A binder for this HTH arsR-type domain-containing protein from Mycoplasmatota has to cover a chemically mixed patch of helix and loop. Proline, isoleucine and tyrosine offer surface for nonpolar packing, but they lie among hydroxyls, amides and acids that are costly to bury without a partner. All structures and binding outcomes here are computer predictions, and none has been measured.

Target: MNQDKAMMFKALSDENRLTILELLIQGETCGCTLIDKLPISQPTMTYHLNYLANAGLITSCKEGIWKKHHVDKAKIDELIDFLTALKTSEGTCRHD

Starting antibody Fv: VH: QVQLQESGPGLVAPSQSLSITCTVSGFSLTDYFVNWVRQPPGKGLEWLGMINPDGNTYYNSALKSRLSISKDNSKSQVFLKMNSLHTDDTARYYCARSMSKGFDYWGQGTTLTVSS VL: DIVLTQSPASLSASVGETVTITCRASGNIRNLLAWYQQKQGKSPQLLVYSASKLADGVPSRFSGSGSGTQYSLKINSLQPEDFGSYYCQHDYSAPYTFGGGTKLEIK

Computed backbone of the complex, before any changes:
Amino acid sequence: MNQDKAMMFKALSDENRLTILELLIQGETCGCTLIDKLPISQPTMTYHLNYLANAGLITSCKEGIWKKHHVDKAKIDELIDFLTALKTSEGTCRHD
Amino acid sequence: QVQLQESGPGLVAPSQSLSITCTVSGFSLTDYFVNWVRQPPGKGLEWLGMINPDGNTYYNSALKSRLSISKDNSKSQVFLKMNSLHTDDTARYYCARSMSKGFDYWGQGTTLTVSS
Amino acid sequence: DIVLTQSPASLSASVGETVTITCRASGNIRNLLAWYQQKQGKSPQLLVYSASKLADGVPSRFSGSGSGTQYSLKINSLQPEDFGSYYCQHDYSAPYTFGGGTKLEIK
């Protein structure tokens, strides 16, 4: 749905959230190690992680005392498919 | 033009409640934290609490039992309520926005005097 | 809660001098430290965030440094408009506590 895609694009439109996604793909899956890599507060990190989770771009699970986060690659594929369709689509100018 | 402006009652009696409104413009309350800070006359700055874009709140632990922060995103307003006022609550009260670059914009503040 | 100890509490200096104000945190704040200037009767204004990054429009004669628990603000070649009060603040974890302040006076 385009509403779901709009939510995902809005989530991607922030420098810190893009950096979080990059770190997660590189294996920095623990919230504790993420805070070491970005110059943002603990409440702000929590806000961004929740934003990404609510948009469907990450999933989170509890492993002992640690909260681990993973990029949902199927959701990334949905965005890639949408952008690919926009690039390869042909439109025509029409009159009623 | 980011702006924040506090408005409040000015003078209240001890034991009454304080309600101060922060009206913002030039940014959305769904994108930024708003913080409350006070400054007693001739003294330093004291952080009171904040509200995040999602409406979650954080409070100064010493004041938590007396504080409530809420907001109305559609009116661009953040509210500070403090109960059971003491004369020690006499201060200038500020709101300030933040996200990841400190408190980059502050209101001019509003003075509260708690006196009989 | 993290306590910030700021020193000195007051400082006198002449135009053209260089001054340094320090801020010690009671725990590691991972460079999440800001500096504010407040002139008499005015709101605080952000100077530095993330320990060393200048806020927009702040003159380059201001600089922040430090790591872990020890931080400083340096003002090179003081100008008349630099006199006022200075506060450090951390934003590592709530509560976002302030230092006690430093009053910088001319002469």

Numbering is sequential along each chain and follows no antibody scheme. At the start, VH F33, M50 and Y58 gather around target P43, together with VL Y96, which also hydrogen bonds to target S41. VH P53 and M99 lie against target Y47. VL L32 covers target P39 and I40, VL Y92 engages target Q42, and VL R30 forms a salt bridge with target D36. This Fv is the first working design.

Step 1. Carrying VL L32Y in CDR-L1, the binder forms a predicted interaction far weaker than that of the working design. The leucine rests on target P39 and I40, a natural match for an aliphatic side chain. With tyrosine, the binder cannot be placed reliably, so there are no new contacts to read. The longer, rigid ring may not fit here.

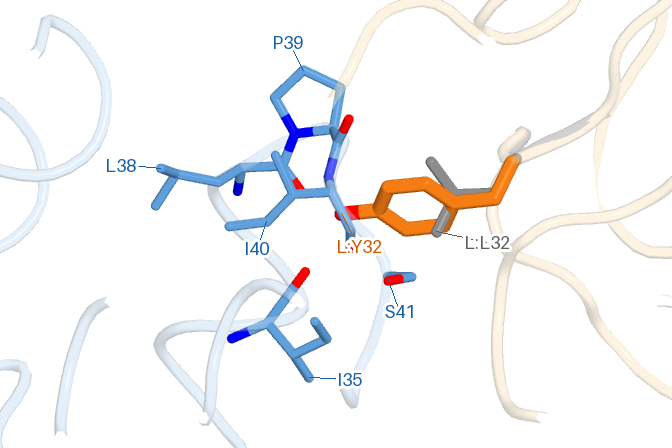
VL L32Y laid onto the earlier pose, with the old side chain gray, the new one orange and target residues, including P39, I40 and S41, blue. Each close-up shows one of several predicted models, with close polar atoms joined by dashes; the text goes by what most predictions agree on, which may be fewer bonds.

Step 2. After VH F33L in CDR-H1 and VL L32D, the binder is expected to hold the target much more loosely. The first change takes an aromatic ring away from target P43 and T44, and the second puts a charge where leucine meets nonpolar target P39 and I40. No dependable arrangement emerges, and either change could be responsible.

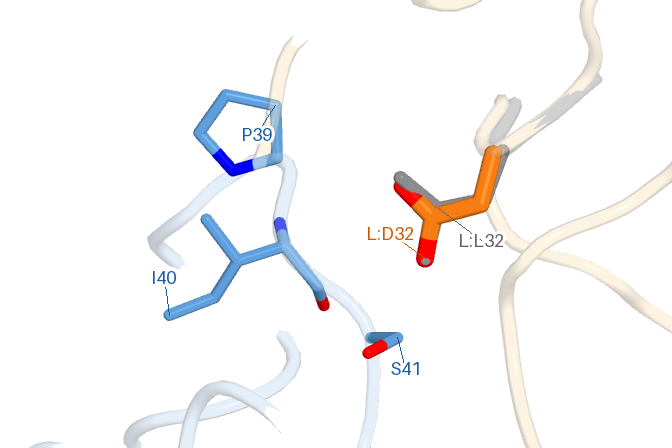
VL L32D laid onto the earlier pose, beside target P39, I40 and S41.

Step 3. With VH Y58T in CDR-H2 and VL S93N in CDR-L3 in place, predicted binding falls. VH Y58 lies against target P43, while VL S93 only grazes target Q42 and P43. The variant's position on the target is uncertain. Losing the ring beside the proline is a plausible cost, but this step cannot separate the two changes.

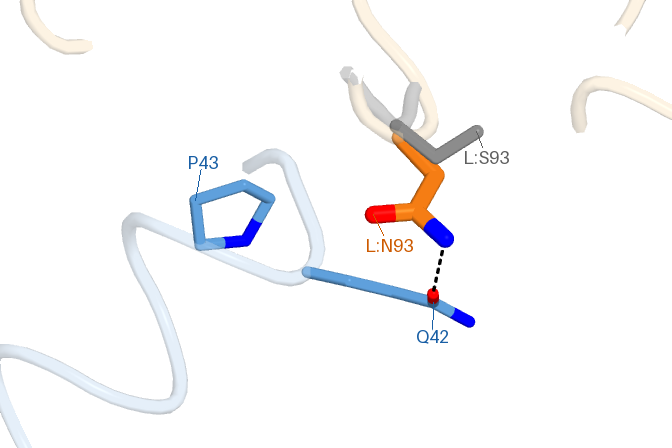
VL S93N with target Q42 and P43.

Step 4. Carrying VH S100P in CDR-H3, the binder makes a weaker modelled interaction than the working design. The serine only brushes target N16, P39 and I40, and proline makes no lasting contact. Nearby, target T44 loses both its packing with VH F33 and its hydrogen bond to the VH M99 backbone. Proline restricts backbone geometry, so it probably bends the loop out of the shape that this bond needs.

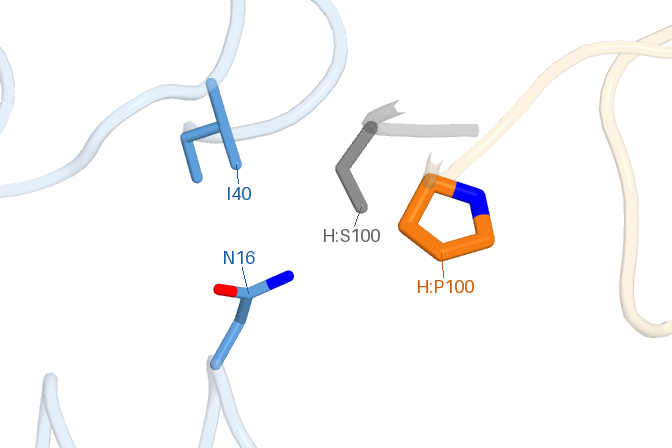
VH S100P with target N16 and I40.

Step 5. After VH M99L and S100G, the computed hold on the target is far looser. In the working design, VH M99 bonds to target T44 through its backbone and leans on target Y47, while VH S100 hardly reaches the target. The variant has no well-defined placement. Branched leucine may fit less well than methionine, or glycine may make the loop too mobile.

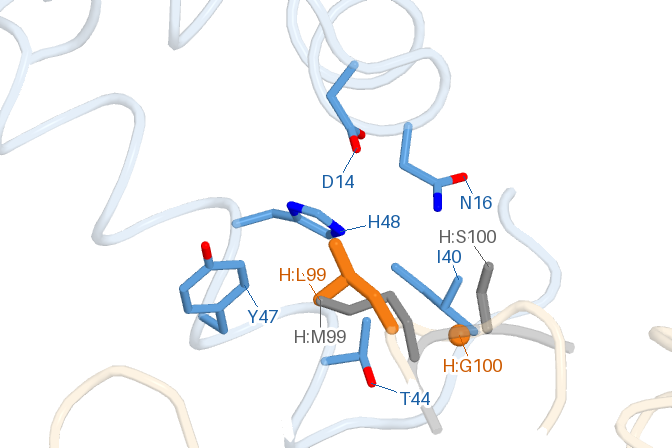
VH M99L and S100G with target D14, N16, I40, T44, Y47 and H48.

Step 6. With VH D54M in place in CDR-H2, predicted binding rises. Aspartate only skims target Y47, whereas methionine lies along target Y47, N50 and Y51. VH F33 now reaches target Y47 as well. A long, flexible, uncharged side chain likely suits these tyrosine rings better than a short carboxylate that prefers water. The change enters the working design.

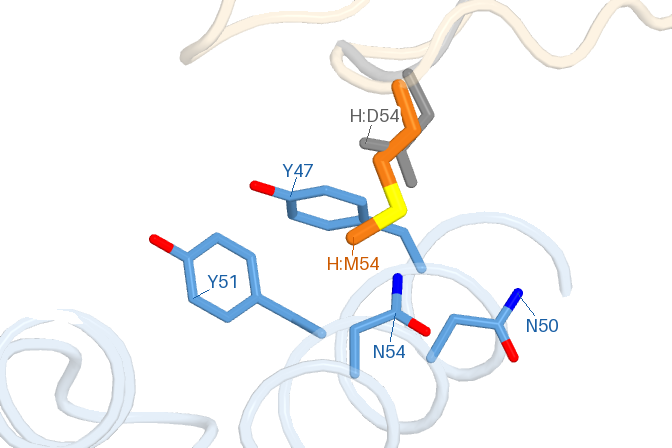
VH D54M with target Y47, N50, Y51 and N54.

Step 7. Carrying VH Y58F and, in CDR-L3, VL Y96E, the binder is predicted to interact far more weakly than the new working design. Both tyrosines touch target P43, and VL Y96 also hydrogen bonds to target S41. The variant's contacts cannot be assigned. Phenylalanine keeps a ring while glutamate trades one for a charge, which makes the VL change the likelier cause, though neither is tested alone.

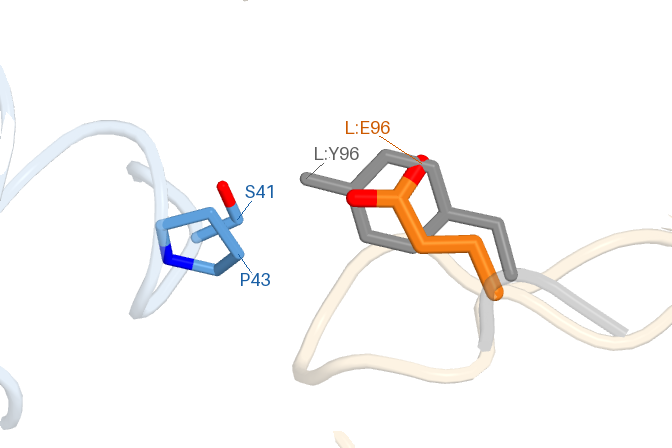
VL Y96E with target S41 and P43.

Step 8. After VH F33Y, the binder is expected to grip much more loosely. Phenylalanine sits among target P43, T44 and Y47, and with tyrosine no trustworthy complex is found. The only difference is a hydroxyl, which suggests that the tip of the ring lacks either the room or a partner for a polar group.

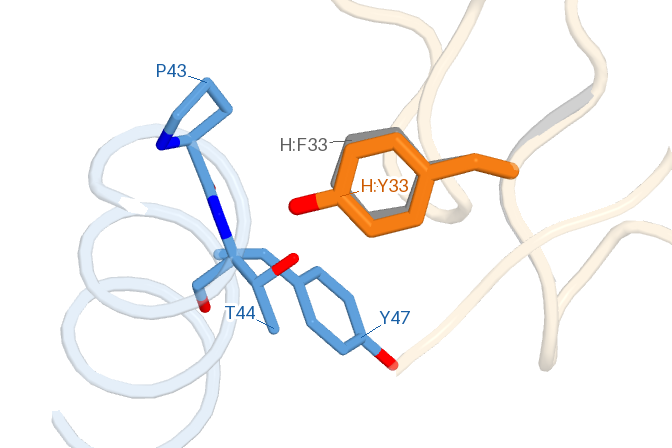
VH F33Y laid onto the earlier pose, among target P43, T44 and Y47.

Step 9. With VH M54H and VL Y96V in place, computed binding falls steeply. Histidine is more rigid and polar than the methionine that spans target Y47, N50 and Y51. Valine has neither the hydroxyl that bonds to target S41 nor the ring that meets target P43. The binder's placement is unresolved, and the loss cannot be divided between the changes.

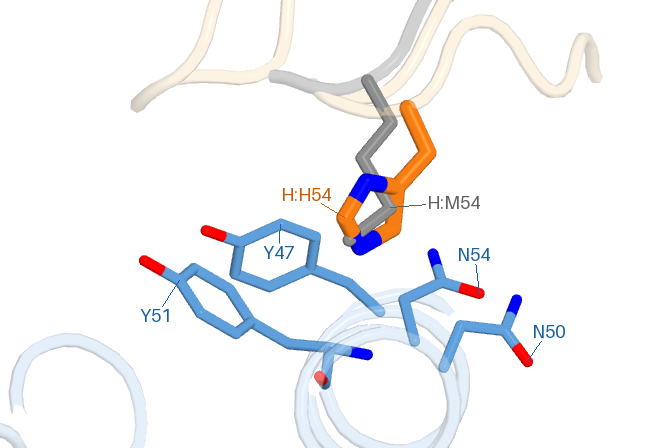
VH M54H with target Y47, N50, Y51 and N54.

Step 10. Carrying VH M54A and, in CDR-L3, VL Y92F, the binder forms a far weaker predicted interaction. Alanine lacks methionine's reach toward target Y47, N50 and Y51. VL Y92 rests against target Q42 and bonds to it both backbone to backbone and through a side chain, and phenylalanine removes its hydroxyl. With no reliable structure for the variant, this step leaves both causes open.

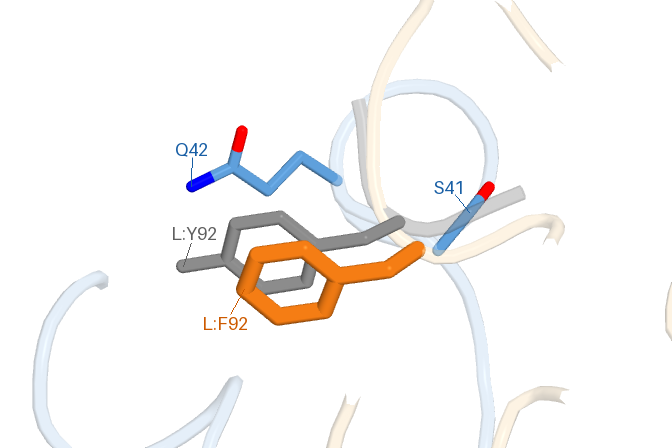
VL Y92F with target S41 and Q42.

Step 11. After VL L32S, the modelled hold is much looser than that of the working design. Leucine's fit against target P39 and I40 gives way to no settled binding mode. Small, polar serine and bulky tyrosine are each costly alone, so the position appears to need a nonpolar side chain of about leucine's size. The aspartate in step 2 is consistent with that reading.

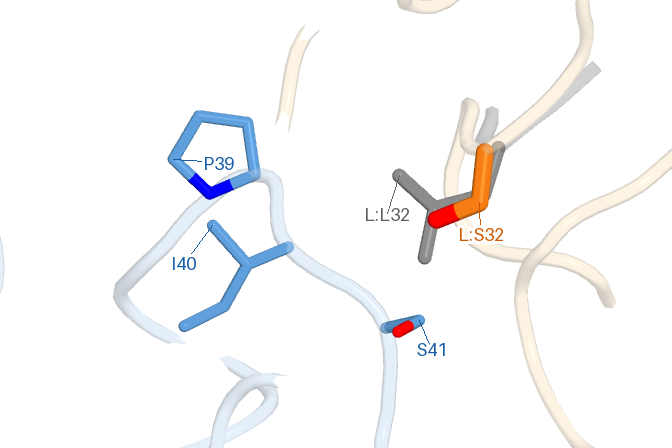
VL L32S with target P39, I40 and S41.

Step 12. With VH S100E and VL Y92F in place, predicted binding rises. Where serine scarcely meets the target, glutamate hydrogen bonds to target N16 and H48 and lies against target I40 and T44. It also comes close to the like charge of target D14, a cost that the new contacts seem to outweigh. VL F92 keeps its packing and backbone bond with target Q42 but loses the other hydrogen bond.

The contacts point to glutamate as the source of the gain, although no variant isolates it. Since phenylalanine is tolerated here, VH M54A becomes the likelier cause of the loss in step 10. VH S100E and VL Y92F both join the working design.

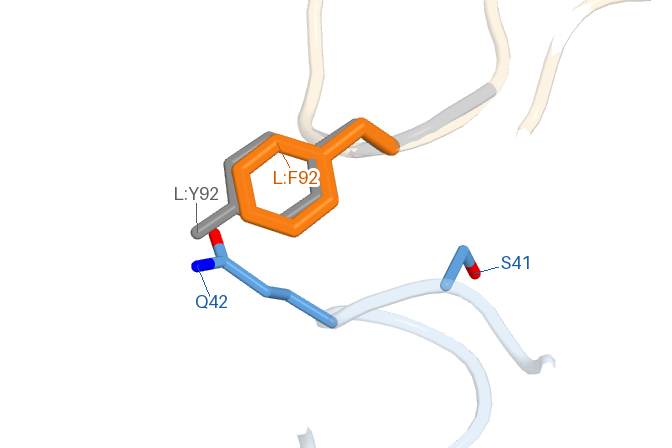
VL Y92F beside target S41 and Q42.

Step 13. Carrying VH N52D in CDR-H2 and VL N31R in CDR-L1, the binder forms a stronger computed interaction than the working design. VH position 52 just grazes target Y47 before and after, and VL position 31 has no persistent contact in either form. VL Y96 loses its packing against target S41 but keeps the hydrogen bond. The contacts do not explain the gain. Both changes are carried forward.

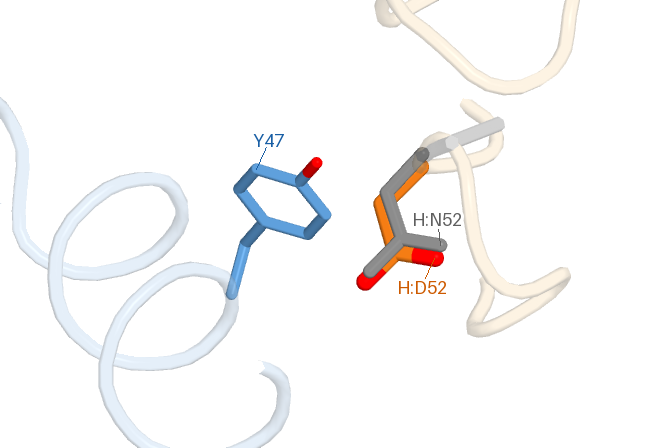
VH N52D with target Y47.

Step 14. After VH Y58T, this time alone, the binder is predicted to hold on more loosely. Tyrosine touches target P43, whereas threonine finds no stable contact, and VL F92 also stops packing against target Q42. The ring seems to supply the reach needed at this part of the interface, in agreement with step 3.

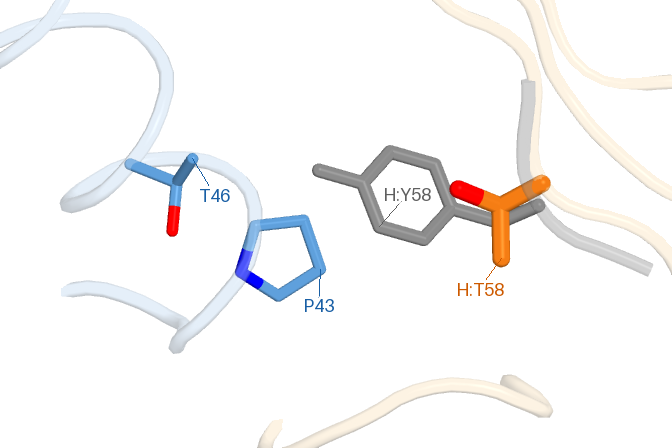
VH Y58T with target P43 and T46.

Step 15. With VH F33R in place, modelled binding drops sharply. The phenyl ring against target P43, T44 and Y47 is exchanged for a long, charged side chain, and the binder no longer takes a clear position. As with tyrosine, a likely cost is a polar end group in a spot suited to nonpolar packing.

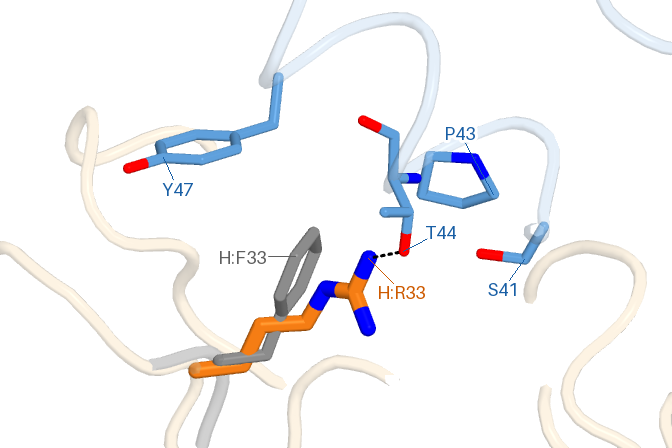
VH F33R with target S41, P43, T44 and Y47.

Step 16. Carrying VH F33W, the binder makes a weaker predicted interaction than the working design. Tryptophan keeps phenylalanine's contacts with target P43 and Y47 but not with target T44, which also loses its bond to the VH M99 backbone. The largely nonpolar indole appears to suit the site chemically, while its bulk may push target T44 and CDR-H3 apart. Phenylalanine stays.

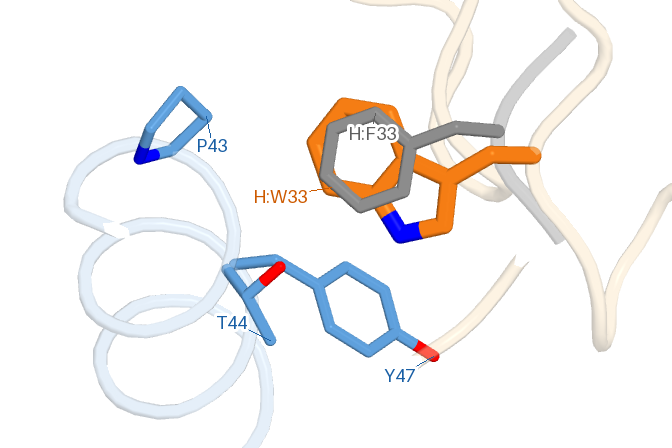
VH F33W with target P43, T44 and Y47.

The best design overall is the working design from step 13, with VH N52D, D54M and S100E and VL N31R and Y92F. It is predicted to bind far better than the start, with moderate confidence in the modelled interface.

Final Fv: VH: QVQLQESGPGLVAPSQSLSITCTVSGFSLTDYFVNWVRQPPGKGLEWLGMIDPMGNTYYNSALKSRLSISKDNSKSQVFLKMNSLHTDDTARYYCARSMEKGFDYWGQGTTLTVSS VL: DIVLTQSPASLSASVGETVTITCRASGNIRRLLAWYQQKQGKSPQLLVYSASKLADGVPSRFSGSGSGTQYSLKINSLQPEDFGSYYCQHDFSAPYTFGGGTKLEIK

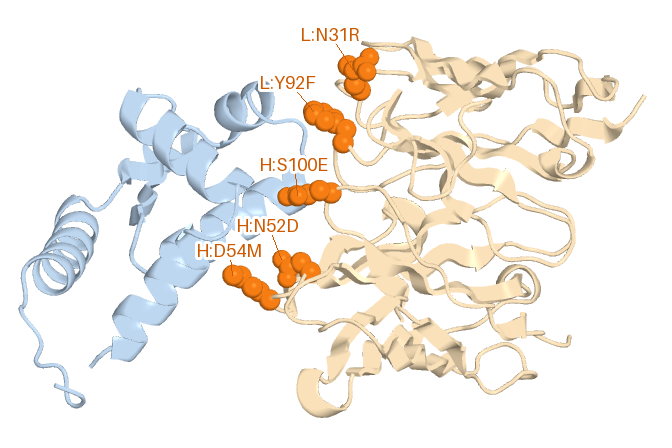
The whole final complex, with the target pale blue, the binder pale orange and the side chains that differ from the start as orange spheres.

The predictions favor a mostly aromatic cluster around target P43: phenylalanine at VH 33 and tyrosines at VH 58 and VL 96, alongside VH M50. Beside it, they favor a long nonpolar side chain such as methionine at VH 54, against target Y47, N50 and Y51, and leucine at VL 32, against target I40. The favored polar pairings are VH E100 with target N16 and H48, the VH M99 backbone with target T44, and VL Y96 with target S41. VL 92 can meet target Q42 with its ring and backbone, without a hydroxyl. The salt bridge from VL R30 to target D36 persists but is untested, and VH D52 and VL R31 are supported only as a pair.

The predictions disfavor polar tips or extra bulk at VH 33, small polar or bulky residues at VL 32, threonine at VH 58 and proline at VH 100. On the less direct evidence of paired changes, they also argue against shortening VH M54 or removing the ring of VL Y96.